The starting design is a nanobody that lies across the helices of an HPt domain-containing protein from Maricaulaceae, making contact mainly through CDR2 and CDR3. All structures here are modelled, so every effect on binding is a prediction rather than a measurement.

Target: MTQQRERPIEIINPPNMLKVKVGGRIAPADPAAIARAEAALADMKEEFADWLTEEVDKLEAALVKVHTDGLASAAGDELFTVAHDLRGLGATYEFPLVTRMAASLSRLVETSEKRTLVPVDLVDAHVGAIRAALRQNIRTDEHTIGRTLAEELETRVIALVGAPA

Starting nanobody: EVQLVESGGGLVQPGGSLRLSCAASGFNVDDYSMSWVRQAPGKGLEWVATIMAFVGFADYVDSVKGRFTISRDNAKKSLYLQMNSLRAEDTAVYYCAKTYGFYRPSHFPYRGQGTLVTVSS

Predicted structure:
Amino acid sequence: MTQQRERPIEIINPPNMLKVKVGGRIAPADPAAIARAEAALADMKEEFADWLTEEVDKLEAALVKVHTDGLASAAGDELFTVAHDLRGLGATYEFPLVTRMAASLSRLVETSEKRTLVPVDLVDAHVGAIRAALRQNIRTDEHTIGRTLAEELETRVIALVGAPA
Amino acid sequence: EVQLVESGGGLVQPGGSLRLSCAASGFNVDDYSMSWVRQAPGKGLEWVATIMAFVGFADYVDSVKGRFTISRDNAKKSLYLQMNSLRAEDTAVYYCAKTYGFYRPSHFPYRGQGTLVTVSS
Repeated sequence: MTQQRERPIEIINPPNMLKVKVGGRIAPADPAAIARAEAALADMKEEFADWLTEEVDKLEAALVKVHTDGLASAAGDELFTVAHDLRGLGATYEFPLVTRMAASLSRLVETSEKRTLVPVDLVDAHVGAIRAALRQNIRTDEHTIGRTLAEELETRVIALVGAPA
Repeated sequence: EVQLVESGGGLVQPGGSLRLSCAASGFNVDDYSMSWVRQAPGKGLEWVATIMAFVGFADYVDSVKGRFTISRDNAKKSLYLQMNSLRAEDTAVYYCAKTYGFYRPSHFPYRGQGTLVTVSS
């Protein structure tokens, strides 16, 4: 049973300032309008980074509970929920490296059965890597450091819980 | 039981280098996220660097990036901090610690007694 179709999703697109003023014809860009559009995009990206930071704070808080209660406890369920949500947020906020590492973490702790195989310190490494990517503004795997980090994490997860479906 | 002993501190001139060592007892340093933190005279603890469990990735506070390198050698059960281009503001007691992959002062229960680094003319 699907719930998705009951409400329209608000879609926020950057304003197309170059076309709206001229009735459908393409005209030479107004430098002031371009500057305003660029400033608006920069503001949105800052808000995205702040929202991602808040979610990574939640991820770290859940990990602290895991160190107290164990990964097989309800704290592990909470950690999975935050990691799963962070996957979507990374994609939404133009931070695909975080999406990639959160996906790796989600697979690592997906089910209670898989958690029995997991060293908690590998969970630590994922959370630390996600925080470091945000701190250093390494958004994509086009950066060699980010790619190597994600690959090293993924390789260890695959060895424990198998390749992605 | 985790025990950590820092060494390698001393007096050095600005622009100089030091290598700090942290001897770890009873565990494989590759299996844990490890950090260096420091406390300057009259200041609180400041995170310096972390090397993450299982992977070769490290992260640094901006003020030391490019000058300091954290590393480990599991055969010697040791964590290292190579400090180059030292500045007076690097003067502090340096501690190594086992961490959760990120620094939070309240979650830093295992650290050594520290080694003093003094950067002075």

Numbering is sequential along each chain, not by an antibody scheme, and residues belong to the binder unless assigned to the target. In CDR2, F54, V55 and F57 cover a surface that includes target L122, I145 and L149, while D59 and framework D62 form salt bridges with target R135. In CDR3, Y100 and F102 rest against target V64.

The first step makes two swaps, F54->D and Y100->S. F54 lies against target P119, D121, L122 and R156, and Y100 against target V64 and H67. By the model, the variant is far less likely to bind, so the starting design remains the incumbent, the best so far. No reliable pose emerges, plausibly because small polar groups cannot cover what two rings did.

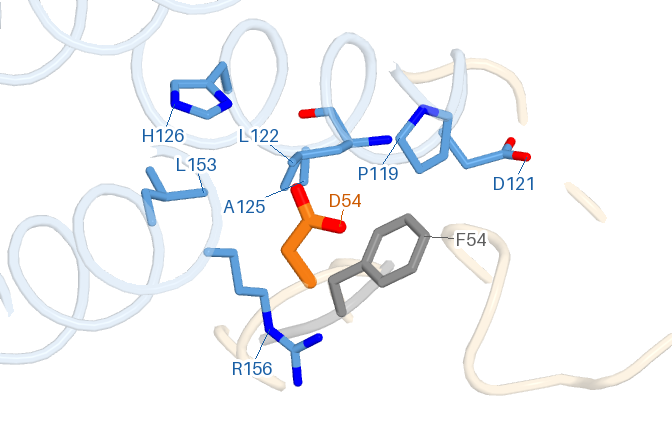
F54->D near target D121, L122 and R156, overlaid on the earlier pose, with the old side chain gray, the new one orange and target residues blue. Throughout, dashed lines are the polar contacts of just the one model drawn; the text counts only contacts that most of the models share.

Next come Y32->R, G56->H, F57->S and D59->N. Y32 touches target D121, G56 grazes target E152, F57 covers target A132, I145 and L149, and D59 bonds to target R135 and Q136. Predicted binding becomes far less likely, and the variant cannot be placed with confidence. Losing a hydrophobic ring and a charge pair together may be the cause.

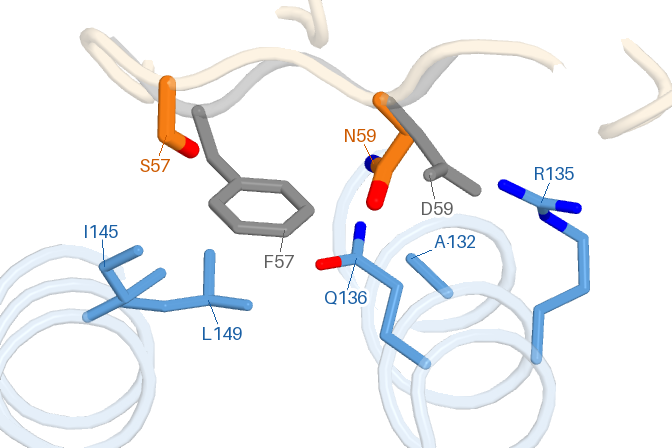
F57->S and D59->N near target R135, I145 and L149, overlaid on the earlier pose.

G56->T and G101->L replace glycines that only brush the target, the first at its E152 and the second at its D124 and G128. The model finds this design more likely to bind, and it becomes the incumbent. T56 hydrogen-bonds to target E152 through backbone and side chain, L101 meets target E60, and Y100 gains target L63 and D124. Both side chains seem to fill unused space, though their contributions are not separated.

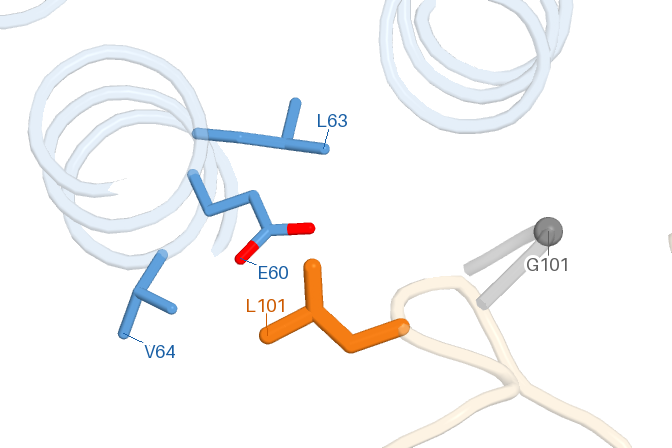
G101->L near target E60, L63 and V64, with the old binder overlaid on the new pose.

The fourth step pairs F54->L with Y103->W. F54 now contacts target D121, L122, A125 and R156, and Y103 lies along target R131, A132 and R135. The result is computed to be less likely to bind. L54 keeps the same partners, while W103 leaves target A132 and R135 for target E60 and G128. The contacts offer no clear explanation.

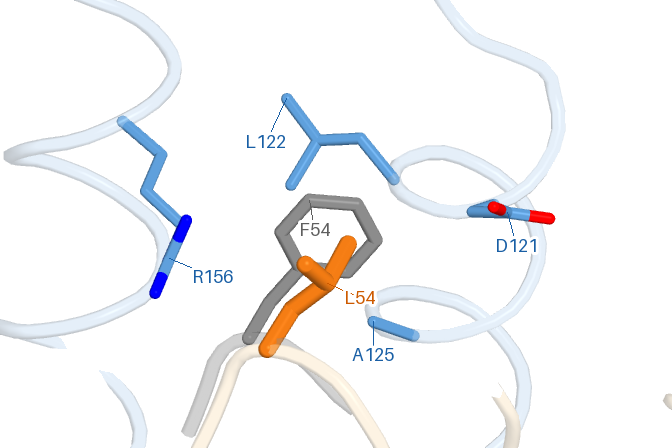
F54->L beside target D121, L122, A125 and R156.

Y32->R and F102->Q alter residues resting on target D121 and G128, respectively. The modelled likelihood of binding is about the same, and the incumbent stays. R32 forms a salt bridge with target D121, and Q102 hydrogen-bonds to the backbone of target G128. These bonds may merely offset the loss of two rings.

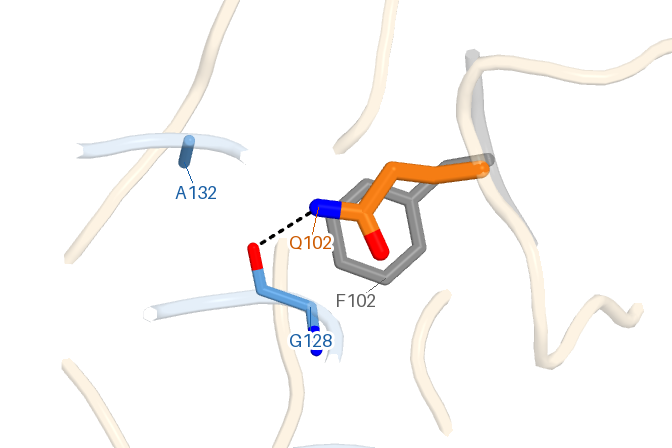
F102->Q beside target G128 and A132.

The sixth step combines F54->W, T56->H, D59->T and F102->L. In that order, the old residues engage target L122 and R156, E152, R135 and Q136, and G128. By the model, binding is far less likely. The pose shifts, W54 reaches target E152 and L153, and the polar bonds at positions 56 and 59 vanish. Those losses, perhaps with the bulk of tryptophan, could unseat CDR2.

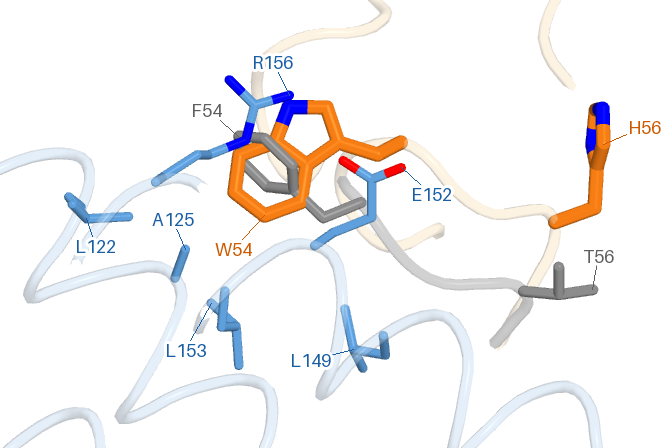
F54->W and T56->H near target E152, L153 and R156, with the old binder overlaid on the new pose.

S33->T, A53->G, F54->Y and V55->T follow. S33 has no lasting contact, A53 grazes target A125, F54 sits by target L122 and R156, and V55 meets target L149, E152 and L153. This variant is predicted to be more likely to bind, and all four swaps pass into the incumbent. Y54 keeps most of its packing but loses a backbone hydrogen bond to target R156, and T55 keeps valine's partners. Nearby, T56 settles against target E152 and F57 reaches target I138, suggesting a better seated loop.

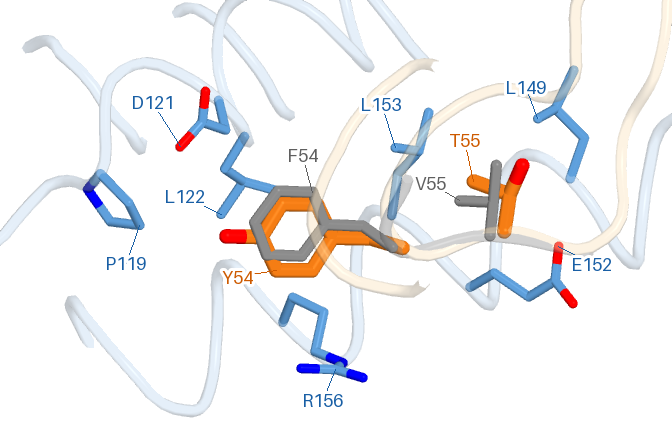
F54->Y and V55->T among target L122, L149, E152 and R156.

The eighth step makes Y32->H, T55->R, F57->H and F102->L. Y32 contacts target D121, T55 and F57 share target L149, and F102 spans target G128, R131 and A132. The model rates it far less likely to bind and finds no dependable pose. Arginine and histidine may suit the hydrophobic patch around target L149 poorly.

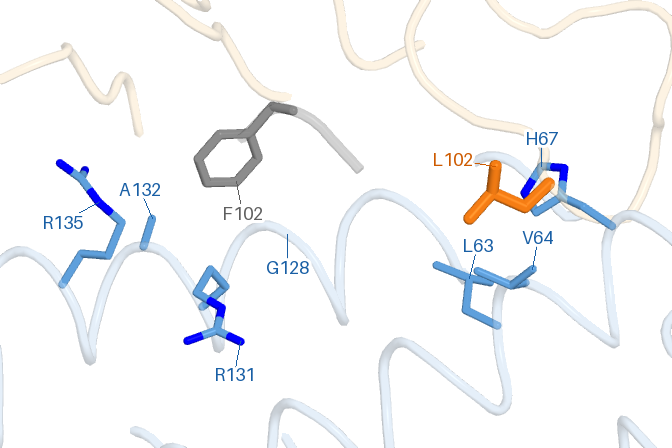
F102->L near target G128, R131 and A132, overlaid on the earlier pose.

Y54->F, T55->V and T56->G restore three starting residues, alongside P109->E. Y54 and T55 lie against target L122 and L149, respectively, T56 bonds to target E152, and P109 makes no stable contact. Binding becomes less likely in the model. F54 and V55 still pack, but neither G56 nor E109 holds onto the target. The lost hydrogen bonds to target E152 are a plausible cause.

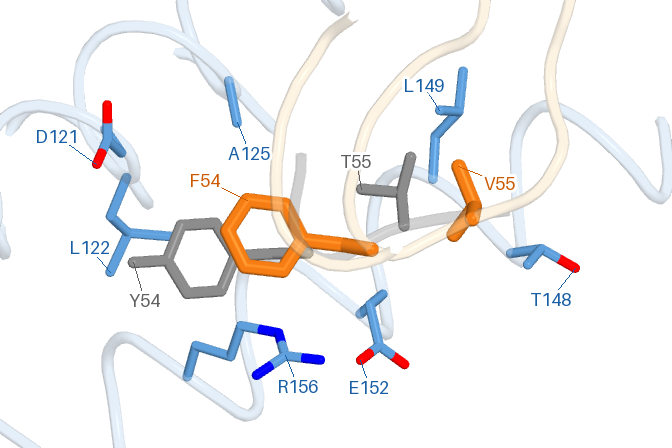
Y54->F and T55->V among target L122, L149, E152 and R156.

The tenth step brings Y32->N, D59->H, K98->R and H107->I. Y32 touches target D121, D59 bonds to target R135 and Q136, K98 has no steady partner, and H107 skims target V64. The design is less likely to bind, by the model. H59 still lies against target A132 and Q136 but makes neither bond, and the other new residues touch little or nothing. The missing carboxylate probably matters.

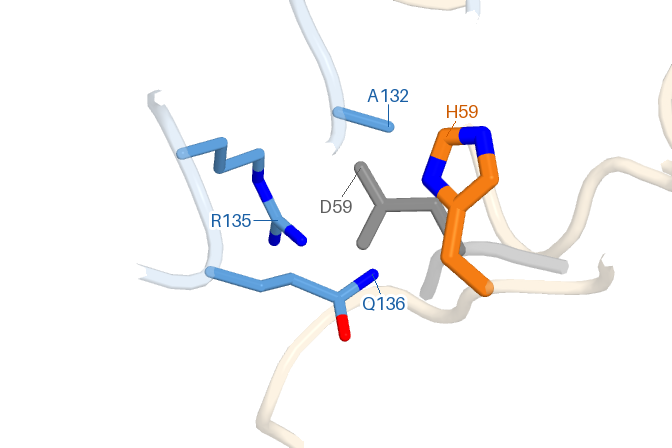
D59->H beside target A132, R135 and Q136.

Y54->N and Y100->S exchange one ring on target D121, L122 and R156 and another on target L63, V64, H67 and D124. Computed binding is far less likely. N54 hydrogen-bonds to target R156 but drops its other partners, and S100 keeps only target H67. One hydrogen bond apparently cannot replace broad packing.

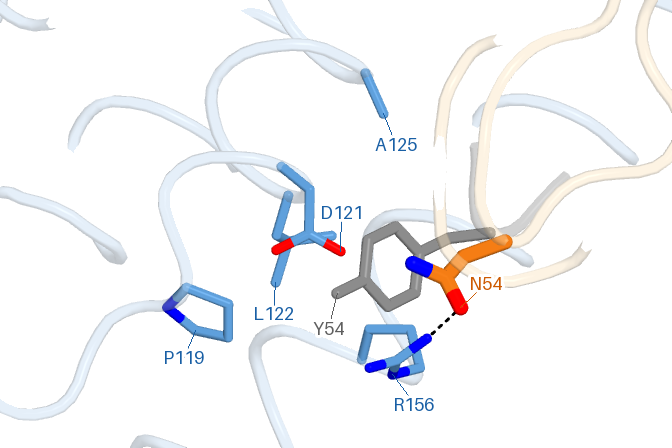
Y54->N beside target D121, L122 and R156.

In the twelfth step the swaps are Y32->E, G53->A, Y54->N and Y103->R. Y32 and Y54 share target D121, G53 brushes target A125, and Y103 hydrogen-bonds to target E60 and R131. The model makes this variant far less likely to bind. N54 bonds to target E152 while T56 ceases to, and R103 sits near target R131 and R135. Charge repulsion and a disturbed CDR2 may both contribute.

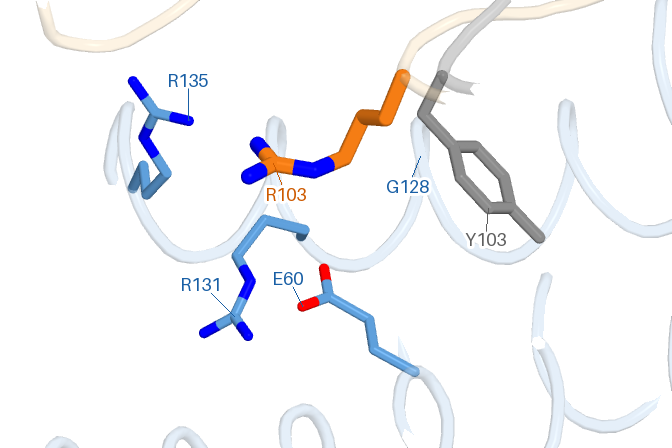
Y103->R near target E60, R131 and R135, with the old binder overlaid on the new pose.

Y32->D, Y54->W, Y100->P and L101->K come next. The first two tyrosines meet target D121, Y100 covers target L63 and V64, and L101 touches target E60. Binding is predicted to be far less likely. W54 packs broadly and K101 moves to target H67, but D32 faces the like charge of target D121 and P100 hardly reaches the surface. That repulsion and lost packing are likely culprits.

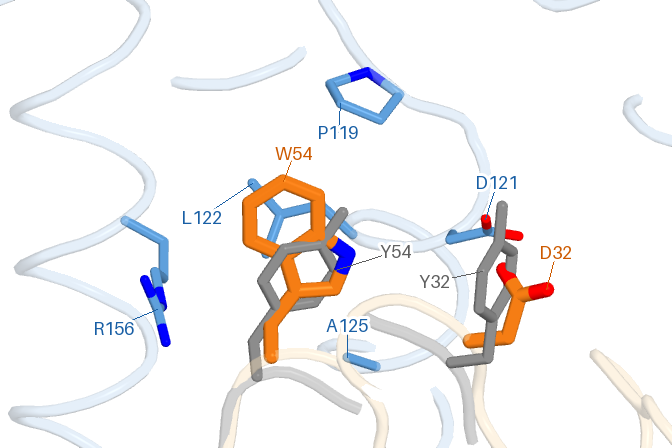
Y54->W and Y32->D near target D121, L122 and R156.

The fourteenth step joins D31->N, Y32->K, T33->A and D59->Y. D31 and T33 make only glancing contacts, Y32 rests on target D121, and D59 bonds to target R135 and Q136. It yields a design far less likely to bind, by the model. K32 gains a salt bridge with target D121, but Y59 retains only target A132, and framework W47 and D62 both lose target R135. The network around that arginine appears to outweigh the new bridge.

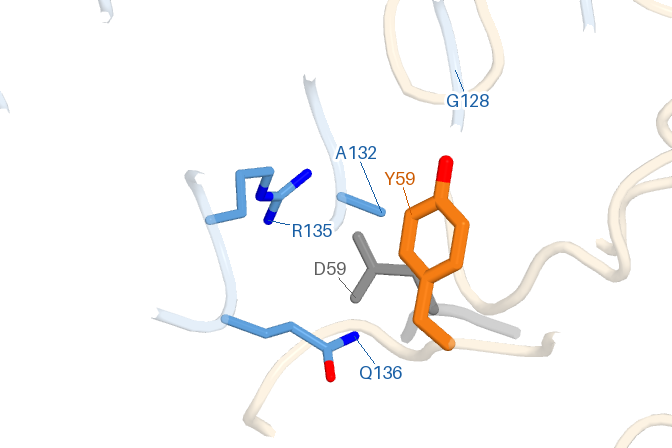
D59->Y beside target A132, R135 and Q136.

V29->I and H107->Y change one residue with no regular contact and one that skims target V64. The predicted chance of binding is essentially unchanged, and neither swap is kept. Y107 now rests on target V64, while D62 loses its bridge to target R135, so gain and loss may cancel.

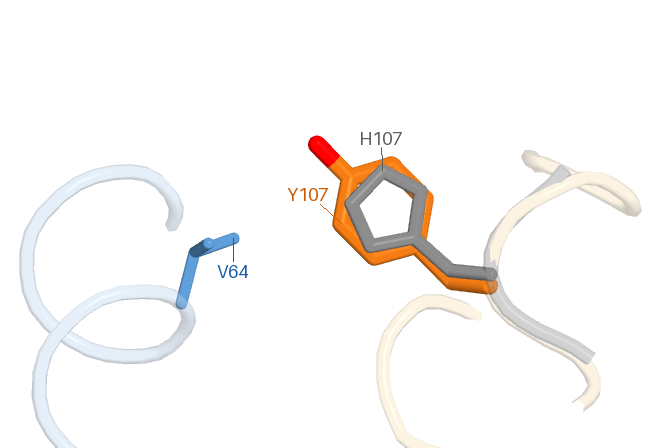
H107->Y beside target V64.

G53->E and Y103->E replace the glycine near target A125 and the tyrosine bonded to target E60 and R131. In the model, the variant is far less likely to bind. E103 forms salt bridges with target R131 and R135, but E53 finds no steady partner. The cost may lie in losing the ring, or in placing an acid near target D121 and D124.

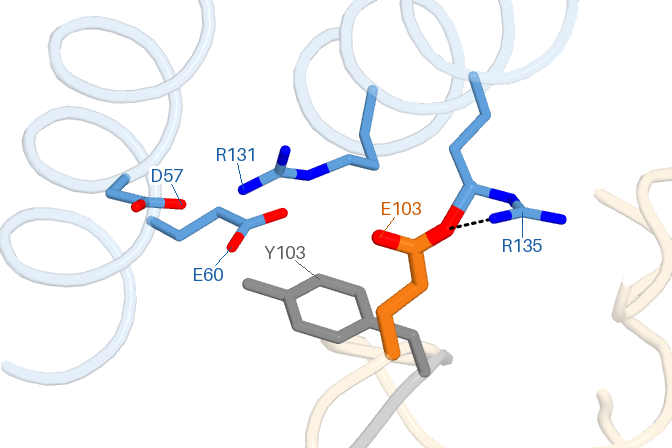
Y103->E among target D57, E60, R131 and R135.

The best design is the incumbent from the seventh step, carrying S33->T, A53->G, F54->Y, V55->T, G56->T and G101->L. Its interface is confidently predicted, and by the model it is far more likely to bind than the start.

Final nanobody: EVQLVESGGGLVQPGGSLRLSCAASGFNVDDYTMSWVRQAPGKGLEWVATIMGYTTFADYVDSVKGRFTISRDNAKKSLYLQMNSLRAEDTAVYYCAKTYLFYRPSHFPYRGQGTLVTVSS

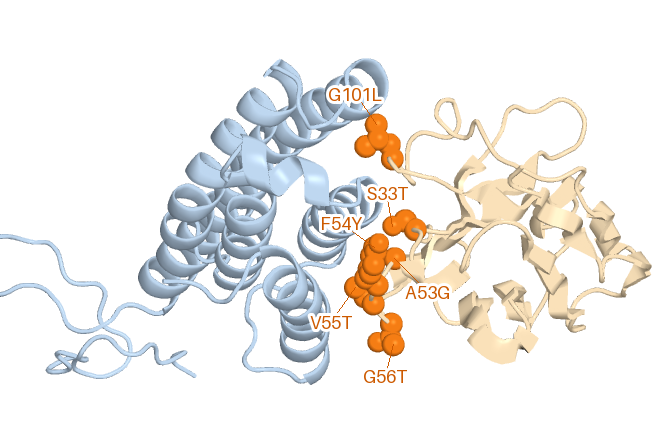
The final complex, with the target pale blue, the binder pale orange and side chains that differ from the start as orange spheres.

Because swaps always come in groups, preferences at single positions are inferences. In CDR2, the predictions favor tyrosine or phenylalanine at 54 against target L122 and R156, a compact residue at 55 and phenylalanine at 57 over target L149, threonine at 56 bonding to target E152, and aspartate at 59 engaging target R135 and Q136. In CDR3, they favor tyrosine at 100 over target L63 and V64, leucine at 101 by target E60, and tyrosine at 103 between target E60 and R131. Positions 32, 102 and 107 tolerate some change. The predictions disfavor small polar replacements for the rings at 54, 57 and 100, acids near target D121, either charge at 103, and new salt bridges gained at the expense of existing packing and hydrogen bonds.